# An antibody Fv against a mycobacterial DUF2694 protein

Our target is a DUF2694 family protein from Mycobacteriaceae. The site we are looking at brings together short strands, a loop near the N-terminus, parts of several helices and the C-terminal tail.

Here is the target: MTEAHRAVHPSGTILWQSGRGGLMEAMQVTEGAFTQFADAEELAEAIQLTADVSFLKAAMQVRAELLSGHTPPSSKMATRDDLAEAERKLRNHGRSN

And here is the starting antibody Fv: VH: QVQLQESGPGLVKPSETLSLTCTVSGYSIEDVDFWNWIRQPFGKGLEWMGYISDIEYANFNPSLKNRVTISRDTSKNQFSLKLSSVTAADTAVYYCARKDIISQTWYWGQGTTVTVSS VL: DIQMTQSPSSLSASVGDRVTITCRASQDISNYLNWYQQKPGKAPKLLIYYADKLQSGVPSRFSGSGSGTDYTFTISSLQPEDIATYFCQQDDGYTRTFGGGTKLEIK

In silico complex, binder last:
Amino acid sequence: MTEAHRAVHPSGTILWQSGRGGLMEAMQVTEGAFTQFADAEELAEAIQLTADVSFLKAAMQVRAELLSGHTPPSSKMATRDDLAEAERKLRNHGRSN
Amino acid sequence: QVQLQESGPGLVKPSETLSLTCTVSGYSIEDVDFWNWIRQPFGKGLEWMGYISDIEYANFNPSLKNRVTISRDTSKNQFSLKLSSVTAADTAVYYCARKDIISQTWYWGQGTTVTVSS
Amino acid sequence: DIQMTQSPSSLSASVGDRVTITCRASQDISNYLNWYQQKPGKAPKLLIYYADKLQSGVPSRFSGSGSGTDYTFTISSLQPEDIATYFCQQDDGYTRTFGGGTKLEIK
Repeated sequence: MTEAHRAVHPSGTILWQSGRGGLMEAMQVTEGAFTQFADAEELAEAIQLTADVSFLKAAMQVRAELLSGHTPPSSKMATRDDLAEAERKLRNHGRSN
Repeated sequence: QVQLQESGPGLVKPSETLSLTCTVSGYSIEDVDFWNWIRQPFGKGLEWMGYISDIEYANFNPSLKNRVTISRDTSKNQFSLKLSSVTAADTAVYYCARKDIISQTWYWGQGTTVTVSS
Repeated sequence: DIQMTQSPSSLSASVGDRVTITCRASQDISNYLNWYQQKPGKAPKLLIYYADKLQSGVPSRFSGSGSGTDYTFTISSLQPEDIATYFCQQDDGYTRTFGGGTKLEIK
């Protein structure tokens, strides 16, 4: 019973939590975020990529519930491929070592 | 209660690969926290080796010269360390540790000793 | 790469003494600094996080302070059970660096 869908930026400084249906429940930004990103645009991108993964995790719960209840998901609904792509984008936003 | 337990061979020959596994209980490694390996040579300080995240992002201590790999097995709720081309300098106690992202605190395993010797 | 310089490397003090240990970072670490206690044969135990926040269950005689590059750990009144090695740790989000440790002994 997963009601909270969390994502964290590779830096560990940004967390986004979405509830059932994808509504934002919480966001955590540590003070370290202000030293990890070069400017406000990069920080905003990090927040957006983190939020996207959180939202898509919530969408996958709804999709799975529809399938188990034998209700076909709409063709417009996000898929696991969309989540995997968002995770790839978030992962690639991390600093290479 | 969340527990981390290291396991693997206690003796490894020089030039071989050291392999350790951390078994996590009471918590899912698919959650957003960071899963770390840290080591401590006898009588010396602690050295962070690297971490892996829930989305498979990994970062490593540059001083380990790319000898380190960290991976997950989510079906067993485990994450693992491989350290290649070991020498006597790699003899240490090895700890796995969870960084809890929400609280910003750390939970440590009990440690396992690995000796590199002929 | 962030270097942590911890001092002193060892010290000896009497029960009841005030003990101070310092860590200096090679760059501003924005208070993302932890203090650990390690007793022989045991894993490190977190005492202080975010420079000055006391971990749950840790006695109030332990404290941390500092900002920027300079951080201080204090035991206000040393107790016999405080014999241990103490480490600072910075956490810049991607890497972690420990100080060299301070071995604390009771006279």

Every structure and binding effect you will meet is inferred by computation, and none has been measured. Binder residues carry the label VH or VL, and unlabelled residues belong to the target. Numbering runs sequentially along each chain, without an antibody scheme. Each trial is compared with the working design, the best one so far.

## Around the target's Pro10 loop and C-terminal end

Trial 1 is VH Phe34→His, in CDR-H1, where the phenylalanine rests against Val8, Pro10, Ser11 and Gly12. Predicted affinity is far lower, and the complex cannot be modelled reliably. A smaller, more polar ring probably makes a poor cover for the valine and proline.

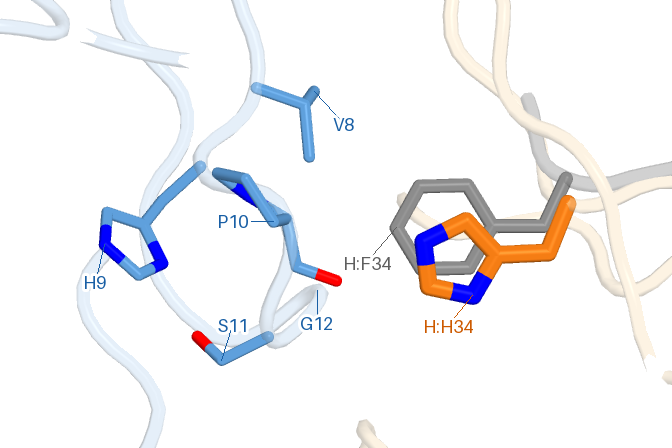
VH Phe34→His beside Val8 through Gly12, with the old side chain gray, the new one orange and target residues blue. The close-ups each come from a single predicted structure, whose polar contacts are dashed; the description keeps to bonds found in a majority of the models.

Trial 2 stays close by with VH Val32→Ala. This valine lies along the strand formed by Arg6, Ala7 and Val8. The predicted effect is strongly negative. Alanine reaches the same residues, and new hydrogen bonds appear elsewhere, but VH Phe34 loses Ser11 and VH Tyr51 loses its bond to the Pro10 backbone. Valine's extra bulk may help seat those rings.

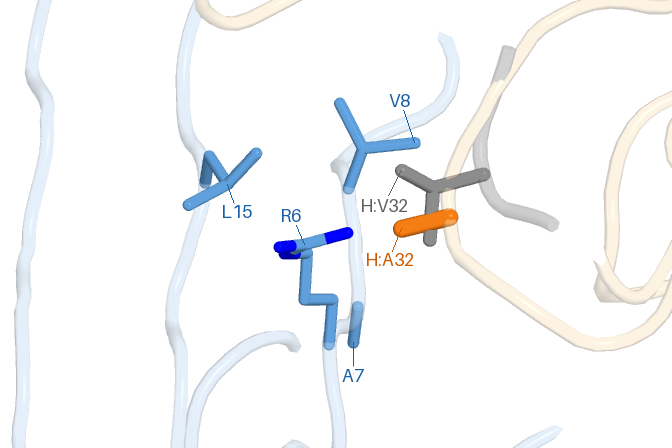
VH Val32→Ala with Arg6, Ala7, Val8 and Leu15.

In trial 3 we have VH Phe60→Gly + VL Tyr94→Asn. The phenylalanine's backbone hydrogen-bonds to Asn97, while the tyrosine touches Pro10, Ser11, Gln36, Gly94 and Arg95 and bonds to the Arg95 backbone. Predicted affinity comes out much lower. Glycine keeps no lasting contact, and asparagine only grazes Ser11. Losing the ring that spans loop and tail is a plausible cause, though either swap could contribute.

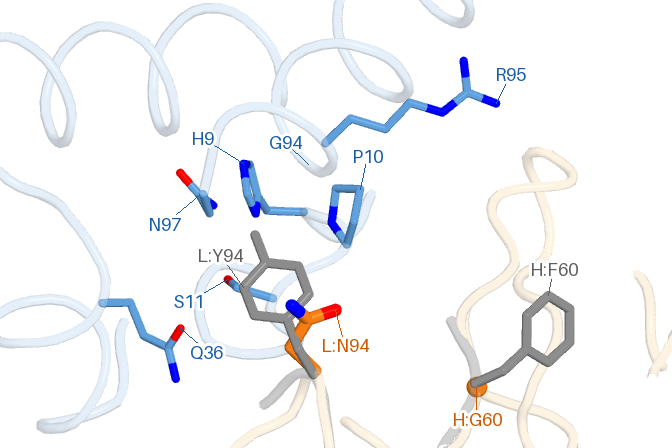
VH Phe60→Gly + VL Tyr94→Asn near Pro10, Ser11, Gln36, Arg95 and Asn97.

Trial 4 combines VH Ile55→Glu + VL Asp92→Ala. The isoleucine sits on Glu87, Leu90 and Arg91, with its backbone bonded to Arg91. The aspartate makes a salt bridge with Arg95 and a backbone bond to Gln36. The pair has a large negative predicted effect and yields no dependable structure. Placing a carboxylate beside Leu90 and Glu87 may be costly, but we cannot separate the swaps.

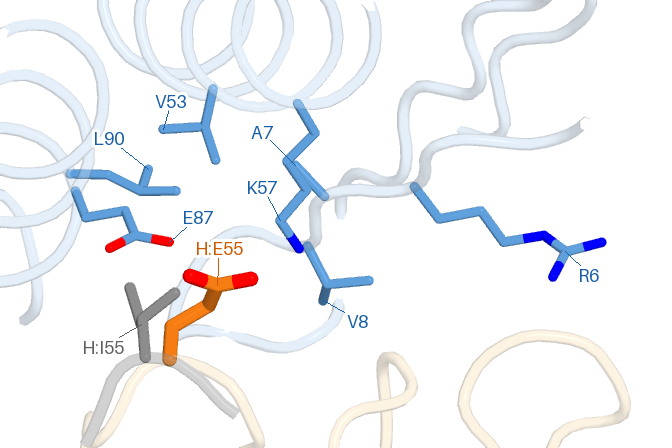
VH Ile55→Glu, overlaid on the working design's pose, near Lys57, Glu87 and Leu90.

Trial 5 is VH Tyr57→Glu, in CDR-H2. The tyrosine leans on Pro10, Arg91 and Gly94 and hydrogen-bonds to the Arg95 backbone. Predicted affinity is far lower, so we still hold the starting design. The variant's placement is uncertain, but glutamate presumably cannot replace a broad aromatic face.

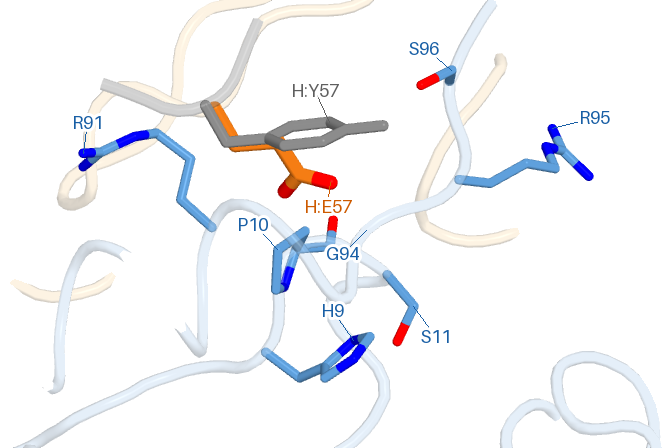
VH Tyr57→Glu, overlaid on the working design's pose, near Pro10, Arg91, Gly94 and Arg95.

## The CDR3 loops, opposite Gln28 and Gly32

Trial 6 tests VL Asp92→Leu, at the residue that pairs with Arg95 and bonds through its backbone to Gln36. The predicted effect is positive, and leucine enters the working design. It settles against Gly32. Both polar links go, as does the bond from VL Tyr32 to the Gly32 backbone. Glycine leaves a helix surface open, and covering it may be worth more than a salt bridge that competes with water.

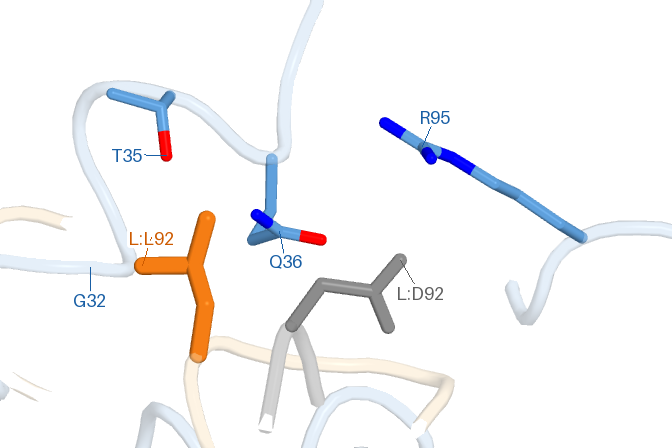
VL Asp92→Leu with Gly32, Thr35, Gln36 and Arg95.

For trial 7, consider VH Ile101→Glu + VL Leu92→Arg. The isoleucine touches Val8 and makes a backbone bond to Gln28, while the leucine covers Gly32. Predicted affinity is much lower, with no trustworthy arrangement to inspect. Both swaps put charge into nonpolar contacts, where shedding water is likely to be expensive.

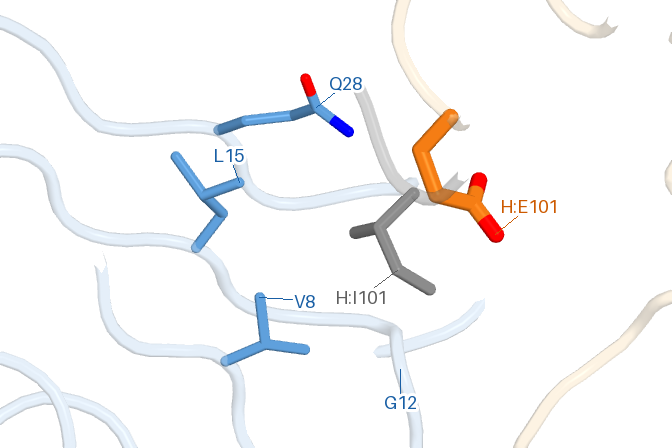
VH Ile101→Glu, overlaid on the working design's pose, with Val8, Gly12, Leu15 and Gln28.

Trial 8, VH Thr105→Ile, changes a CDR-H3 residue with no consistent hold on the target. The predicted effect is about neutral, and threonine stays. Isoleucine makes no lasting contact either, which probably explains the indifference.

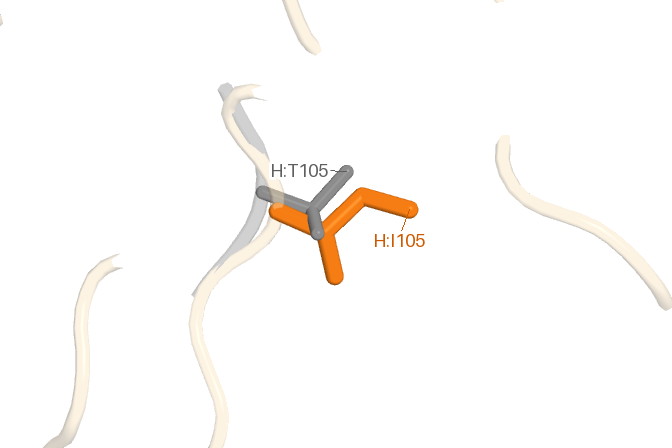
VH Thr105→Ile, with no target residue near enough to draw.

Trial 9 brings VL Leu92→Gln + VL Gly93→Ser. The leucine lies on Gly32, and the glycine brushes Ser11 and Gln36. Here the predicted effect is strongly negative, and the binding geometry is unresolved. Glutamine may be too polar for this patch, or the loop may need glycine's backbone freedom.

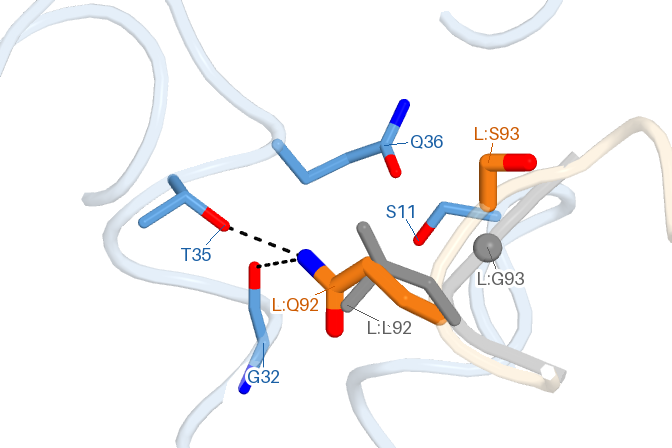
VL Leu92→Gln + VL Gly93→Ser beside Ser11, Gly32, Thr35 and Gln36.

Trial 10 is VH Ile55→Phe + VH Gln104→Arg. The isoleucine fits against Glu87, Leu90 and Arg91, whereas the glutamine only skims Gln28 and Thr30. We get far lower predicted affinity and no reliable model of the complex. The ring might crowd the helix, although the added charge could matter too.

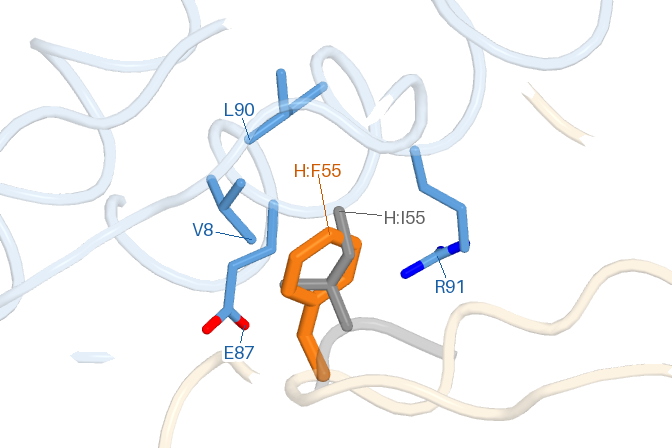
VH Ile55→Phe with Val8, Glu87, Leu90 and Arg91.

## The Glu31 edge and the tail

Trial 11 takes us to VL Tyr32→Asp + VL Arg96→Tyr. In the working design, the tyrosine covers Thr30 and Glu31 and bonds to the Glu31 backbone; the arginine has no regular target partner. The predicted effect is large and negative, leaving the contacts undetermined. Aspartate could repel Glu31, and replacing the arginine could disturb the binder's own loops.

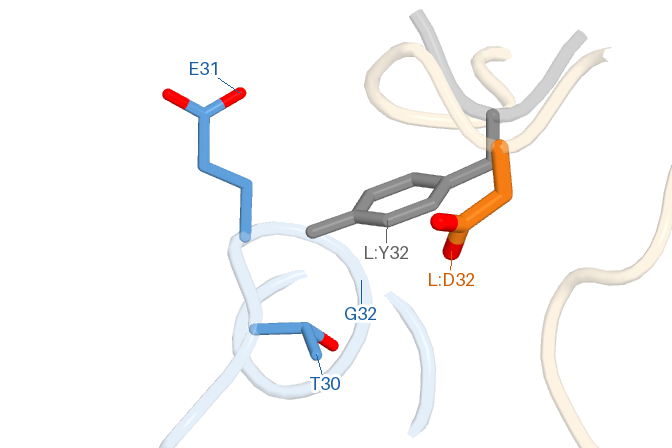
VL Tyr32→Asp beside Thr30, Glu31 and Gly32.

Trial 12 pairs VH Ile101→Val + VL Tyr32→Phe. Recall that the isoleucine meets Val8 and Gln28, and the tyrosine meets Thr30 and Glu31. Predicted affinity is essentially unchanged, and neither swap is kept. Valine retains Val8 and phenylalanine retains Thr30, but both positions lose their hydrogen bonds, while VL Leu92 gains Gln36. The preserved and added packing may offset those losses.

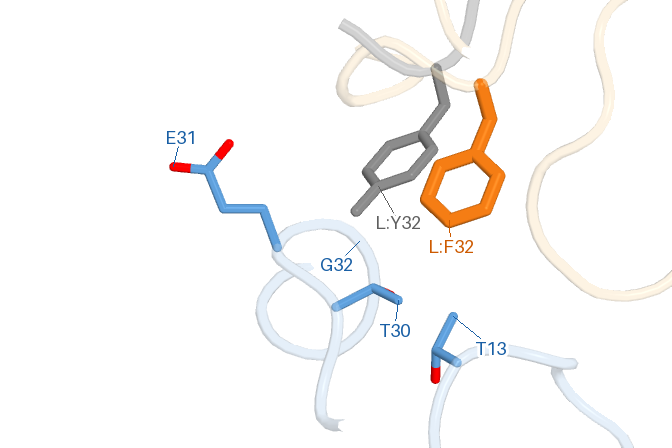
VL Tyr32→Phe with Thr13, Thr30, Glu31 and Gly32.

In trial 13 the swaps are VH Asn59→Ser + VL Tyr32→His. The asparagine rests against Asn97, and the tyrosine again starts on Thr30 and Glu31. Predicted affinity is higher, and both join the working design. Serine hydrogen-bonds to Asn97. Histidine lies on Thr30 and bonds to it and to the Gly32 backbone. Nearby, VL Asn31 bonds to Glu31, VL Tyr50 bonds to that residue's backbone, and VL Leu92 reaches Gln36. Smaller polar side chains may allow better hydrogen-bond geometry, but neither swap can claim the gain alone.

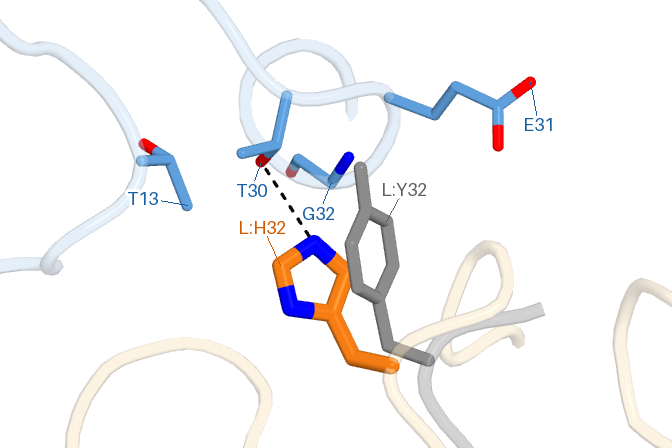
VL Tyr32→His with Thr13, Thr30, Glu31 and Gly32.

Trial 14 repeats VH Tyr57→Glu in this new setting, where the tyrosine still contacts Pro10, Arg91, Gly94 and the Arg95 backbone. The predicted effect is negative, though less severe than before. Glutamate keeps Pro10 and Arg91 and forms a salt bridge with Arg95. Some contacts appear elsewhere, yet VH Tyr51, VL His32 and VL Tyr94 all lose bonds to the target's backbone. The ring seems to support its surroundings in a way the charge pair does not.

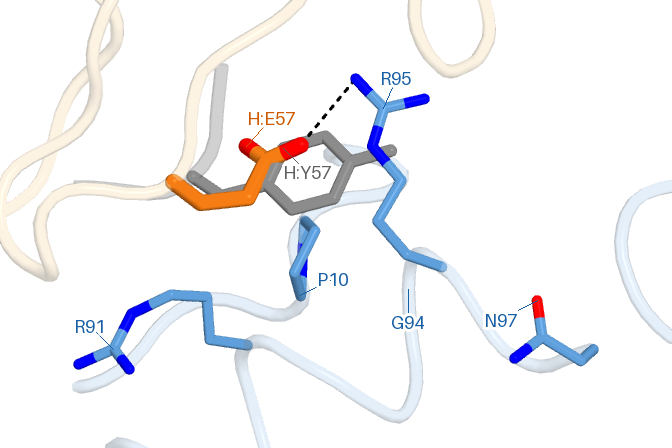
VH Tyr57→Glu among Pro10, Arg91, Gly94, Arg95 and Asn97.

Trial 15 is VL Ser30→Asn, at a CDR-L1 residue that touches Glu31. Predicted affinity holds about level, so serine remains. Asparagine adds contact with Gly32 and a hydrogen bond to Thr35, perhaps merely replacing bonds to water.

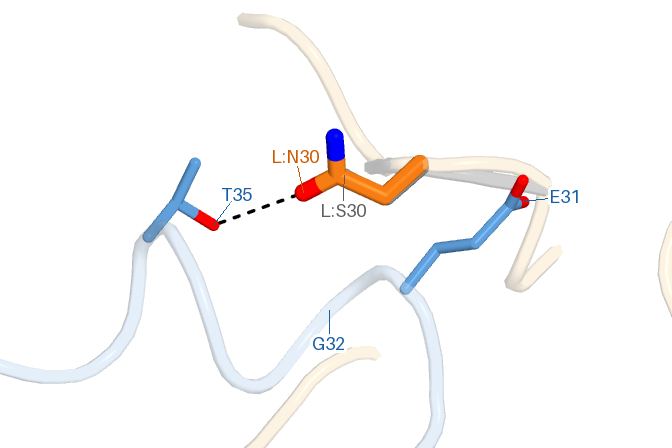
VL Ser30→Asn beside Glu31, Gly32 and Thr35.

## From Leu15 to Gln36, under the CDR3 loops

Trial 16 is VH Ile102→Leu. The isoleucine lies against Arg6 and Leu15, and its backbone bonds to Gln28. The predicted effect is roughly neutral, and isoleucine is retained. Leucine keeps Leu15 and Gln28 but leaves Arg6, and VH Ile101 loses its own bond to Gln28. Nonpolar cover for Leu15 may be what matters most here.

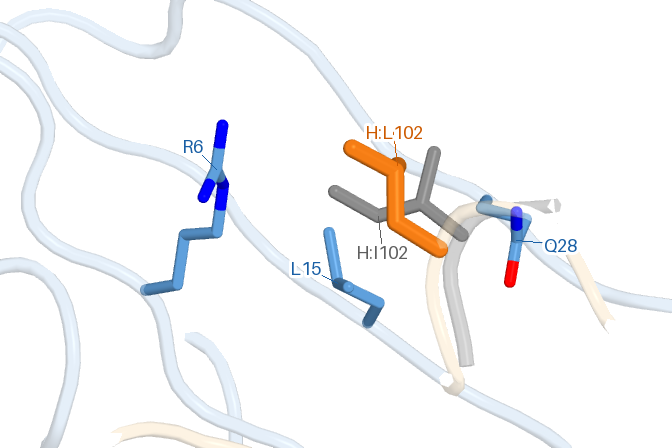
VH Ile102→Leu with Arg6, Leu15 and Gln28.

Trial 17 introduces VL Gly93→Asp + VL Tyr94→Asp. The glycine lightly contacts Ser11 and Gln36, while the tyrosine spans Pro10, Ser11, Gly94 and Arg95. Predicted affinity ends up far lower. Neither aspartate holds the target, even with Arg95 nearby. VH Tyr57 loses its bond to the Arg95 backbone, and VL Ser30 and VL Asn31 let go of Glu31. As in trial 3, the missing ring is a likely cause, though it is never removed alone.

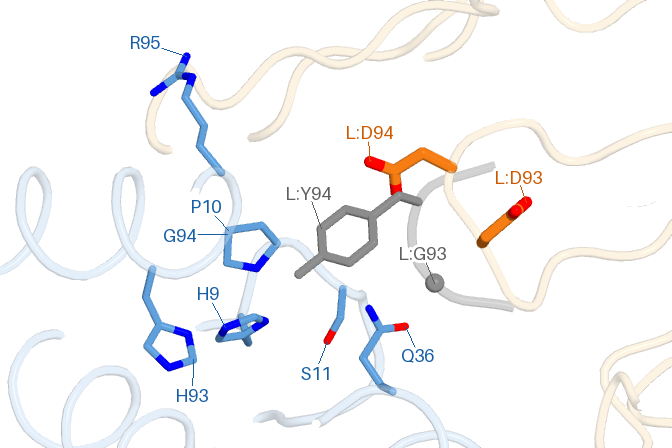
VL Gly93→Asp + VL Tyr94→Asp near Pro10, Ser11, Gln36, Gly94 and Arg95.

Trial 18 is VH Gln104→Arg + VL Leu92→Phe. The glutamine grazes Gly12, Gln28 and Thr30, and the leucine covers Gly32 and Gln36. The predicted effect is negative, and the working design stands. Arginine stays peripheral, while phenylalanine extends onto Thr35. VL Ser30 trades Glu31 for a bond to Thr35, and the bonds from VH Ile101 to Gln28 and VL His32 to Gly32 disappear. The larger ring may displace its neighbours, but the arginine, also present in trial 10, remains a suspect.

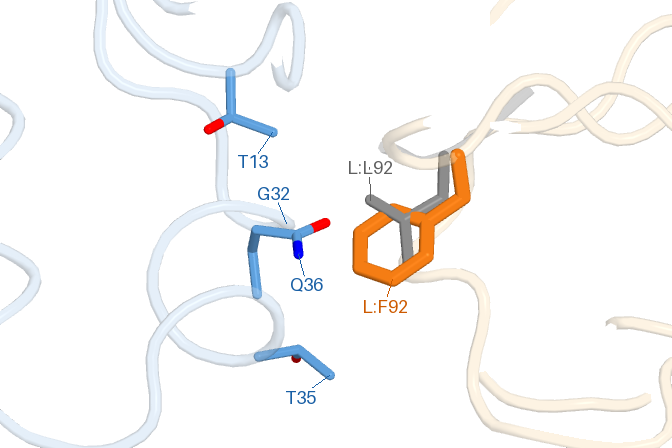
VL Leu92→Phe with Thr13, Gly32, Thr35 and Gln36.

## The interface as a whole

The best design is the one from trial 13, carrying VH Asn59→Ser + VL Tyr32→His + VL Asp92→Leu. Its predicted affinity is higher than that of the starting Fv, and its interface is modelled with confidence.

Here is its sequence: VH: QVQLQESGPGLVKPSETLSLTCTVSGYSIEDVDFWNWIRQPFGKGLEWMGYISDIEYASFNPSLKNRVTISRDTSKNQFSLKLSSVTAADTAVYYCARKDIISQTWYWGQGTTVTVSS VL: DIQMTQSPSSLSASVGDRVTITCRASQDISNHLNWYQQKPGKAPKLLIYYADKLQSGVPSRFSGSGSGTDYTFTISSLQPEDIATYFCQQDLGYTRTFGGGTKLEIK

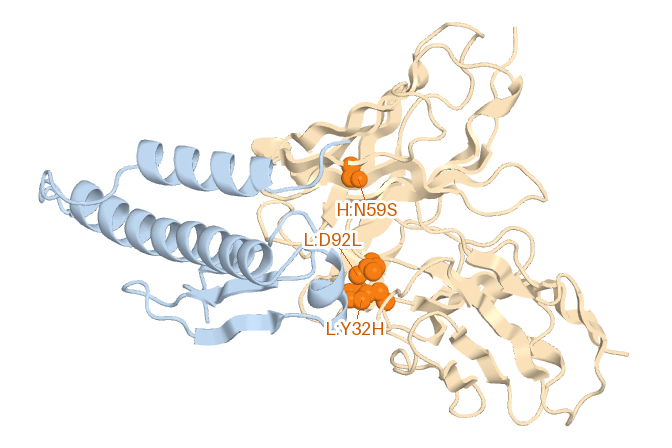
The final complex, with the target pale blue, the binder pale orange and the side chains changed from the start as orange spheres.

So what does this target want? Around Pro10, the predictions favor aromatic rings: VH Phe34, VH Tyr57 and, on the evidence of paired swaps, VL Tyr94. They favor branched nonpolar side chains on the strands, at VH Val32, VH Ile101 and VH Ile102, with some room for similar residues at the latter two. VH Ile55 appears to serve the same role on the Leu90 helix.

Over Gly32, the predictions favor leucine at VL position 92, even at the price of a salt bridge. They also favor, as a pair, the compact hydrogen-bonding residues VL His32 by Thr30 and VH Ser59 by Asn97.

They argue against trimming VH Val32, replacing the central rings with smaller polar groups, or putting charge into nonpolar contacts, and they suggest caution with extra bulk at VH position 55 and VL position 92. In these models, a new salt bridge or hydrogen bond is not enough by itself to raise predicted affinity, so always check what happens to the contacts around it.